Designing a minibinder for a LytTR family regulator

The site on this LytTR family two-component transcriptional regulator from Sphingobacteriaceae mixes greasy side chains, backbone polar groups and charges. A binder must cover the nonpolar surface without leaving polar atoms stripped of water and unpaired. All structures and binding outcomes here are computed, and none comes from an assay.

Target: MRCLICAIVEDEPLAVQMLKGYISKRSDLTLVATIDNVYDFHVIIKRITPDIIFLDFKTPGFDGDVDKILDQISPNSIVINTSASPLSRFRNKEEIENNNKVYELLKPFSLEKFNECIDFLLAIGHFQ

Starting binder, 64 residues: MTADEIPEEMADILLKYMTEEEGRVFIEFARAQKSGDEAWRAEMQRRMEEVARRARRRRERARQ

Predicted structure:
């Protein structure tokens, strides 16, 4: 069984703690980085390529240009939007169709919803 | 010591001062830690110790 490498981009301590807890309950996930601002994100993401990035777009330093942030991310990484708002709120309508590797897990979410999200991603085979 | 028990201070140094090539070593280290392959874990631990040493030196130089 292949272990998937995760990173968290989130500045709210309780949200980070919740995600760490959910990830720790899965034997198929390993957390390697927690990132609480966009400046560290740009440095760190150049050094590592996680399989999954849990990203809250409200993290400090994200200036509302979500496509610029996503363009920095390897196409081999899956982004899970853990904001309170869907990705479409951060874009105009025409650009939404250009980013097929972003999945939604909007706050508030339960462990059950977290597990459903991960199980879905594993089932569709993105990480082969 | 396991990957999930790396002290926060060391983790911060690694993530900020590793090179891109060393980042690939770090990811392989993390995968090896959850494998049943003792030889692979041992090899990646040795390589990771060198990565950590280099990252610490880069941080030391950056602070001067």
């Amino acid at each position: 069984m292949r272990c998937l490498i995760c990173a968290i981009v989130e500045d709210e301590p309780l949200a980070v703690q919740m995600l760490k807890g959910y990830i720790s309950k899965r034997s198929d996930l390993t957390l390697v980085a927690t990132i609480d601002n966009v400046y560290d994100f740009h440095v760190i993401i150049k050094r590592i390529t996680p399989d999954i990035i849990f990203l809250d777009f409200k993290t400090p330093g994200f200036d509302g240009d979500v496509d610029k942030i996503l363009d920095q991310i390897s196409p081999n990484s899956i982004v899970i939007n853990t904001s309170a708002s869907p990705l479409s709120r951060f874009r105009n309508k025409e650009e939404i169709e250009n980013n097929n590797k972003v999945y939604e897990l909007l706050k508030p979410f339960s462990l059950e919803k977290f597990n459903e999200c991960i199980d879905f991603l594993l089932a569709i085979g993105h990480f082969q | 010591m396991t990957a999930d028990e790396i002290p926060e201070e060391m983790a911060d140094i690694l993530l900020k001062y590793m090179t891109e090539e060393e980042g690939r070593v770090f990811i392989e280290f993390a995968r090896a830690q959850k494998s049943g392959d003792e030889a692979w874990r041992a090899e990646m631990q040795r390589r990771m110790e060198e990565v950590a040493r280099r990252a610490r030196r880069r941080r030391e130089r950056a602070r001067q």

Each design is compared with the reference, the best so far, initially the starting binder. Substitutions are in the binder, and target residues are marked as such.

Problem: What does L to I at position 15, in the first helix, do?

Solution: Predicted affinity is much lower. L15 rests against target A33 and I44, whereas the variant has no reliable pose. Isoleucine is equally greasy but branches nearer the backbone, which may suit the helix or this surface less well.

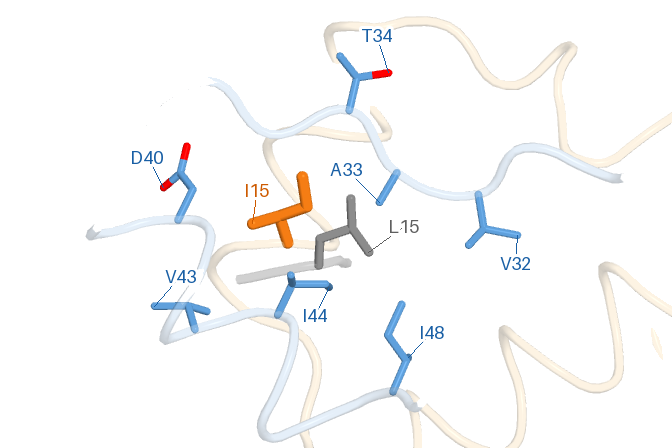
L to I at position 15 near target A33 and I44, with the old side chain gray, the new orange and target residues blue. These views use one predicted model apiece and draw its polar contacts as dashes; the description keeps to bonds found in a majority of the models.

Problem: How does A to M at position 11 fare with M to L at loop position 18?

Solution: The design is a better predicted binder and becomes the reference. Position 11 still makes no steady contact, and the backbone at 18 still hydrogen-bonds to target R47. K16 gains packing on target I44, while I27 and K34 lose contacts with target I5 and L29. These shifts do not explain the gain.

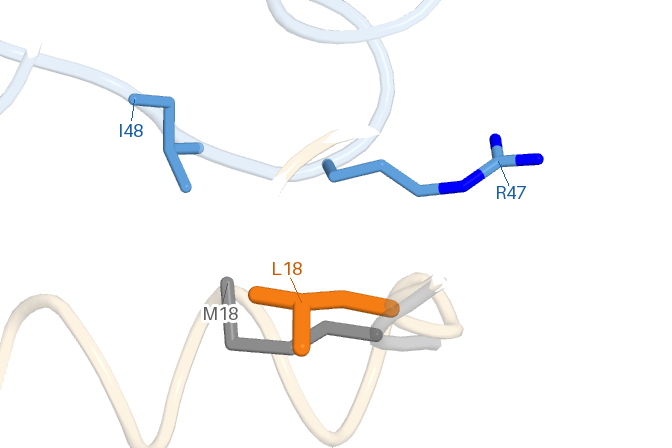
M to L at position 18 beside target R47 and I48.

Problem: What follows from I to Y at position 27, in the second helix?

Solution: It is predicted to be strongly deleterious. I27 lies against target I48, and with tyrosine no dependable pose emerges. A large ring with a hydroxyl probably fits this nonpolar spot badly.

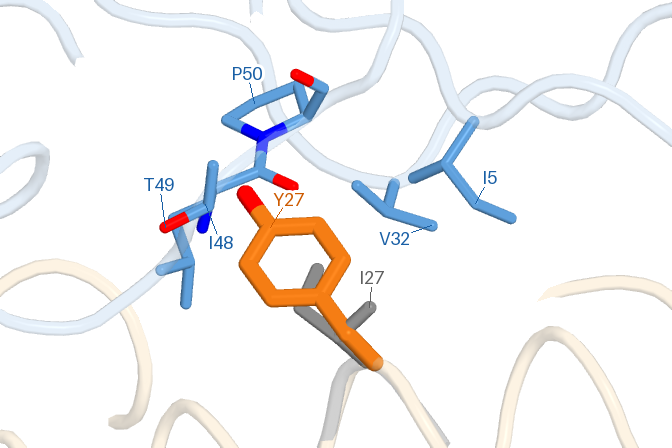
I to Y at position 27, overlaid on the reference pose near target I5 and I48.

Problem: How do L to A at position 15 and L to Y at position 18 combine?

Solution: Together they are predicted to diminish binding sharply. The complex cannot be modelled with confidence. Alanine may be too short to reach target A33 and I44, but the tyrosine could also be responsible.

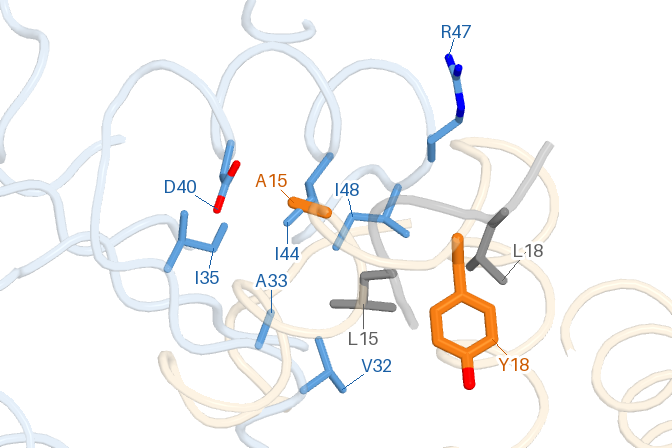
L to A at 15 and L to Y at 18, overlaid on the reference pose near target A33, I44 and R47.

Problem: What about L to S at position 18?

Solution: This design scores far below the reference. The backbone bond to target R47 survives, but K16 and F26 lose packing on target I44 and I48, while I27 and K34 recover their earlier contacts. Leucine may brace the loop in a way small, polar serine cannot.

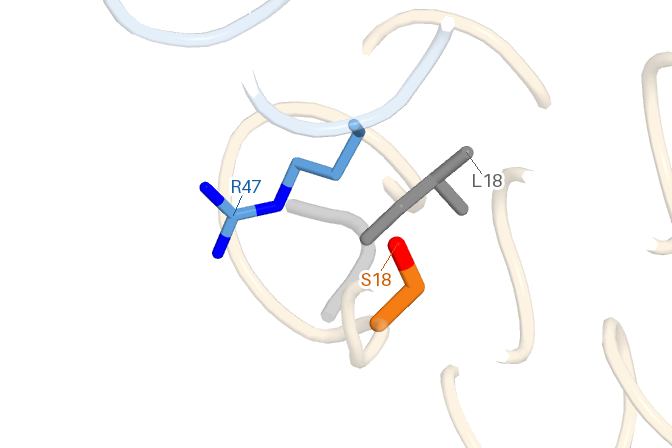
L to S at position 18 beside target R47.

Problem: What results from D to T at position 12, L to N at 15 and K to E at 16?

Solution: Predicted affinity is far lower, and the pose is uncertain. In the reference, D12 hydrogen-bonds to target T34 and K16 pairs with target D40. Glutamate would face a like charge and asparagine a greasy patch, though blame cannot be apportioned.

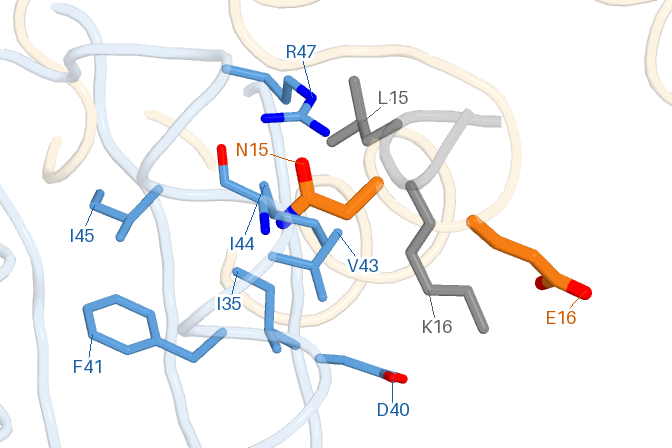
L to N at 15 and K to E at 16, overlaid on the reference pose near target D40 and I44.

Problem: What is the effect of E to D at position 20, in the second helix?

Solution: The design is a poorer predicted binder. E20 only grazes target K46 and R47, whereas D20 forms a salt bridge with R47. The contacts leave the loss unexplained, and show that an added ion pair guarantees nothing.

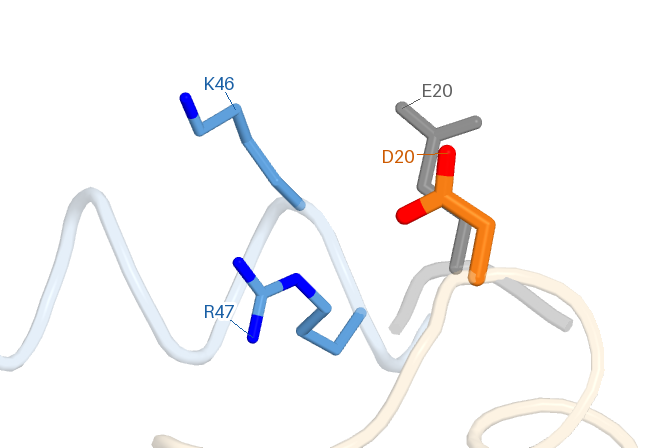
E to D at position 20 beside target K46 and R47.

Problem: How does T to E at loop position 19 fare?

Solution: It is predicted to be highly deleterious. T19 only brushes target R47, yet the variant lacks a credible pose. Threonine often caps the start of a helix, so the damage may lie within the binder.

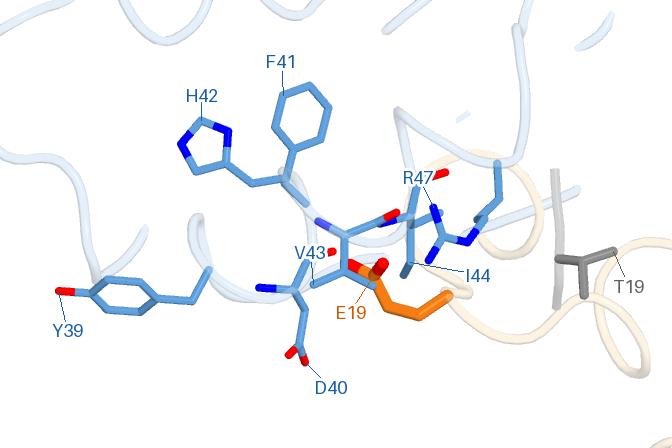
T to E at position 19, overlaid on the reference pose near target V43, I44 and R47.

Problem: What do D to E at position 12, A to S at 30 and R to K at 31 do together?

Solution: The design scores far below the reference. E12 still bonds to target T34, but no longer to its backbone, and position 30 remains marginal. K31 loses arginine's salt bridge to target D51 while staying near positive target R2. Retaining charge apparently does not retain geometry, although no substitution is isolated.

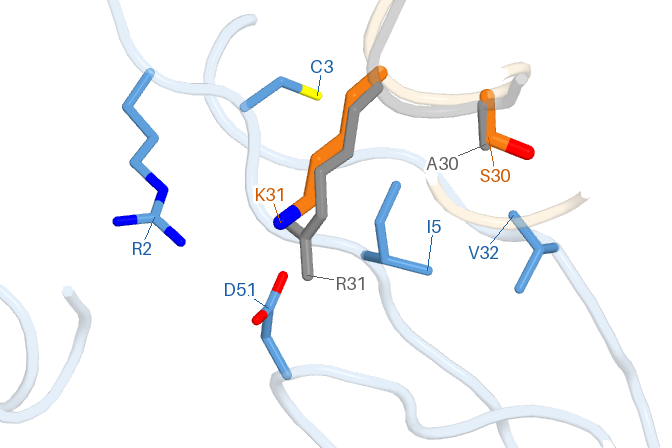
R to K at 31 and A to S at 30 near target R2, I5 and D51.

Problem: What happens with K to P at position 16, in the first helix?

Solution: It is predicted to boost binding and is carried forward. Proline gives up lysine's contacts with target D40 and V43 but still packs on target I44. M11 now meets target L31 and V32, and I6 meets target T30, while F26 leaves target I48. The rigid ring may reseat the helix against the target strand.

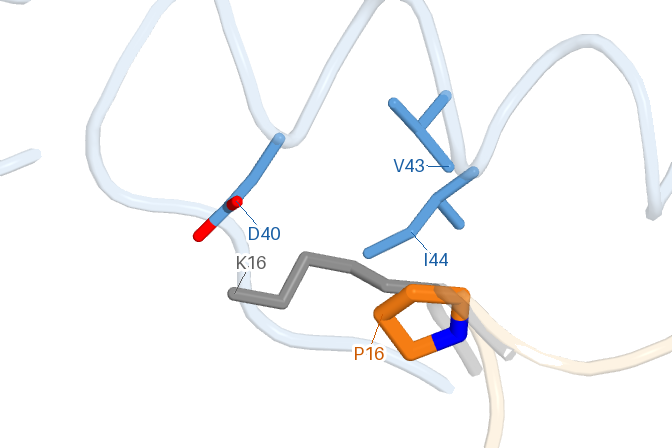
K to P at position 16 near target D40, V43 and I44.

Problem: How do E to D at position 20, F to Y at 26 and Q to F at 45 fare?

Solution: Predicted affinity is much lower. D20 pairs with target R47 and Y26 hydrogen-bonds to the backbone of target V32, while position 45, in the third helix, stays out of steady contact. I6 and M11 lose their packing, which may outweigh new contacts from E8 and D12.

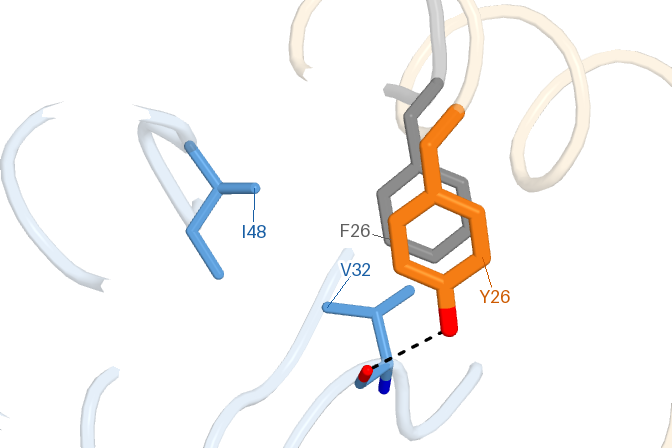
F to Y at position 26 beside target V32 and I48.

Problem: What does P to H at position 7, in the first helix, do?

Solution: It is predicted to be beneficial, giving a new reference. Proline has no steady contact, whereas histidine hydrogen-bonds to the backbone of target L31, plausibly securing the strand. I27 adds packing on target V32, and K34 replaces I6 against target T30.

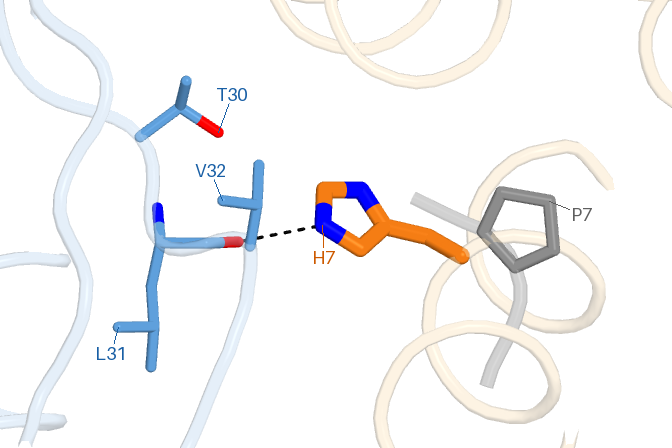
P to H at position 7 near target T30, L31 and V32.

Problem: What follows from E to D at position 20, G to L at 23 and F to Y at 26?

Solution: Predicted affinity is higher, and all three are kept. Leucine packs against target R47 and I48, which glycine scarcely reaches. D20 and Y26 again bond to target R47 and V32, and A30 and K34 gain hydrogen bonds. Filling the gap at 23 may explain the contrast with the earlier trio, but positions 7 and 45 also differ.

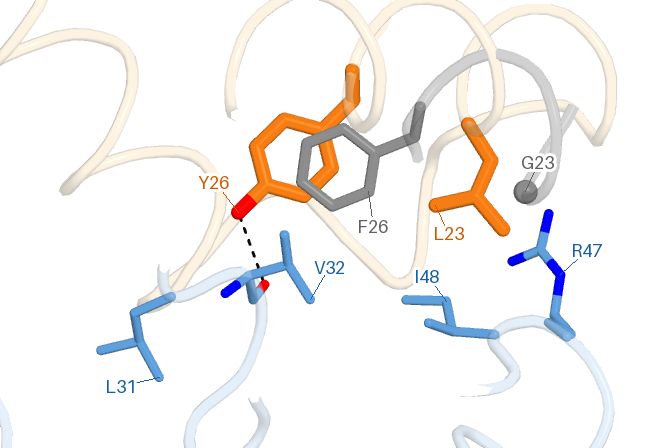
F to Y at 26 and G to L at 23 near target V32, R47 and I48.

Problem: How does L to Q at both positions 18 and 23 fare?

Solution: The design is a poorer predicted binder. Position 18 keeps its backbone bond, and Q23 keeps its packing while adding a hydrogen bond to the backbone of target R47. Shedding water from polar amides may cost more than the new bond repays.

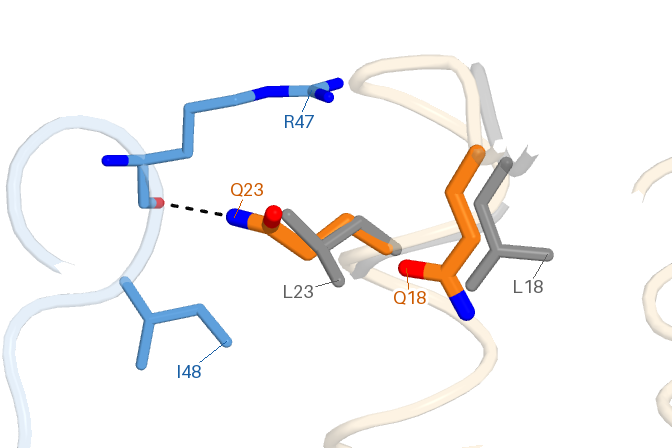
L to Q at 18 and 23 beside target R47 and I48.

Problem: And L to M at position 23?

Solution: It is predicted to be neutral, so leucine stays. Methionine covers the same target R47 and I48, suggesting that nonpolar bulk matters more here than exact shape.

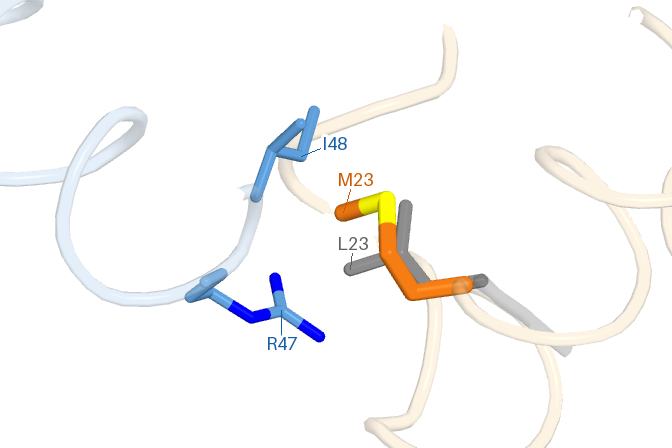
L to M at position 23 beside target R47 and I48.

Problem: What results from E to A at position 8, M to F at 11 and D to E at 20?

Solution: They are predicted to diminish binding greatly. Position 8 loses a faint contact with target K20, and E20 keeps the salt bridge. F11 extends its packing to target K20 and A33, but H7 loses its bond to target L31. The ring may displace the histidine, though this is not tested separately.

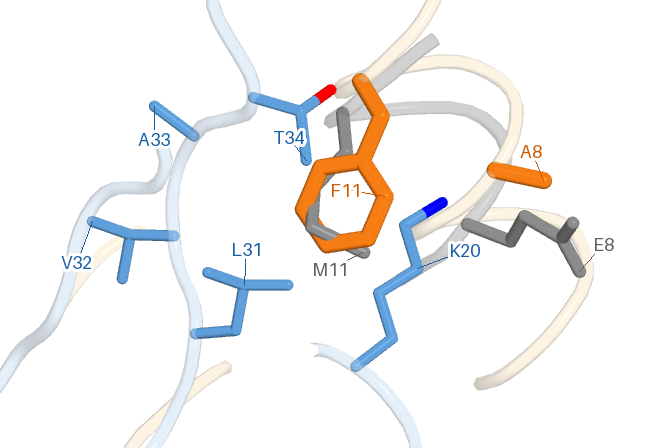
M to F at 11 and E to A at 8 near target K20, L31 and A33.

Problem: What do I to L at position 27, R to S at 31 and K to L at 34 do?

Solution: This design scores below the reference. L27 no longer reaches target I5 or I48, and S31 abandons target C3, I5 and D51. L34 still packs, but cannot donate lysine's hydrogen bonds to the backbone of target I23, R26 and L29. Any of these losses could contribute.

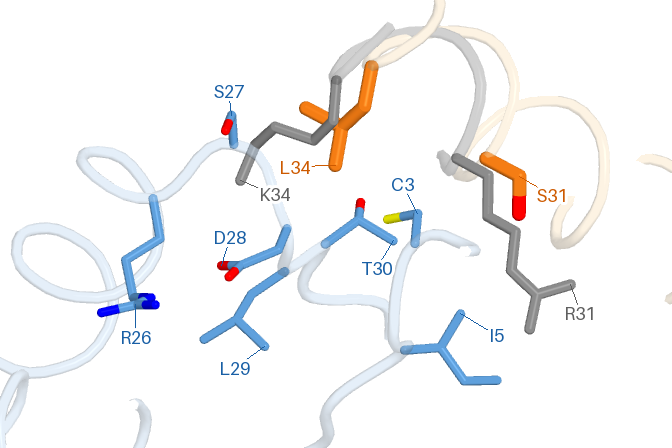
K to L at 34 and R to S at 31 near target C3, I5, R26 and L29.

Problem: How do L to T at position 18 and Y to L at 26 combine?

Solution: Predicted affinity is lower. T18 adds a hydrogen bond to target R47, but L26 hardly meets target V32 and has no hydroxyl for its backbone. Either the lost ring or a more polar loop could account for the decline.

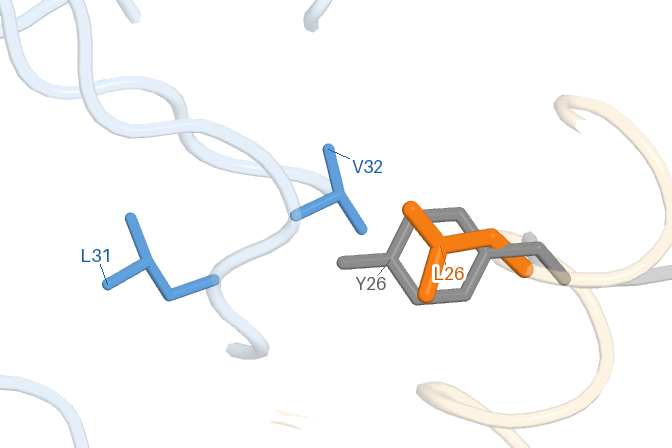
Y to L at position 26 near target L31 and V32.

Problem: What about E to G at position 8 with R to E at 24?

Solution: The pair is predicted to be neutral and is not kept. Only the glancing contact of E8 with target K20 disappears, and neither residue at 24 engages the target steadily, so both positions seem peripheral.

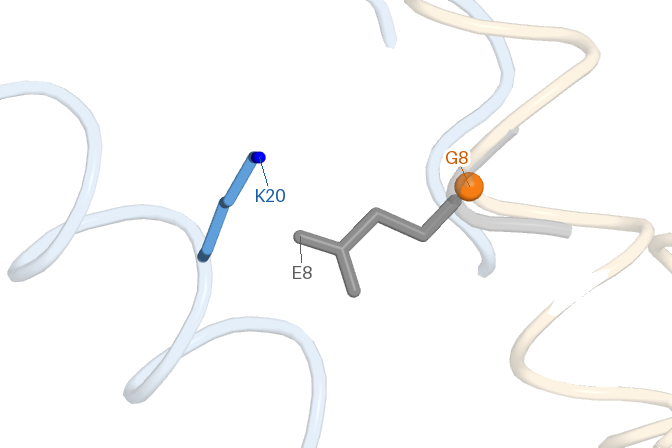
E to G at position 8 near target K20.

The best design carries H7, M11, P16, L18, D20, L23 and Y26. It is a far better predicted binder than the start, with a confidently modelled interface.

Final binder: MTADEIHEEMMDILLPYLTDEELRVYIEFARAQKSGDEAWRAEMQRRMEEVARRARRRRERARQ

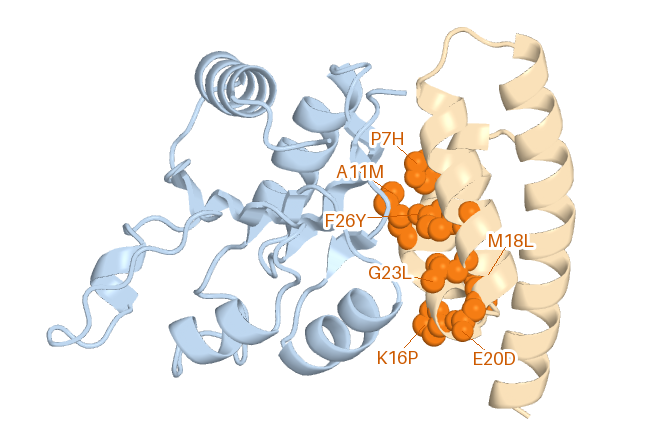
The final complex, target pale blue and binder pale orange, with side chains that differ from the start as orange spheres.

The predictions favor nonpolar cover for target I5, L31, V32 and I48, supplied by M11, I27 and leucine or methionine at 23. Around it they favor side chains that bond to the target backbone: H7, Y26, R31 and K34. R31 also pairs with target D51, and D20 with target R47, although aspartate is deleterious in the one prediction that isolates it. L15, P16, L18 and T19 are worth keeping, possibly for how they shape the binder.

The predictions argue against isoleucine at 15, tyrosine at 27, serine at 18 and glutamate at 19, and, less directly, against phenylalanine at 11 or replacing R31. An extra hydrogen bond or salt bridge does not by itself raise predicted affinity.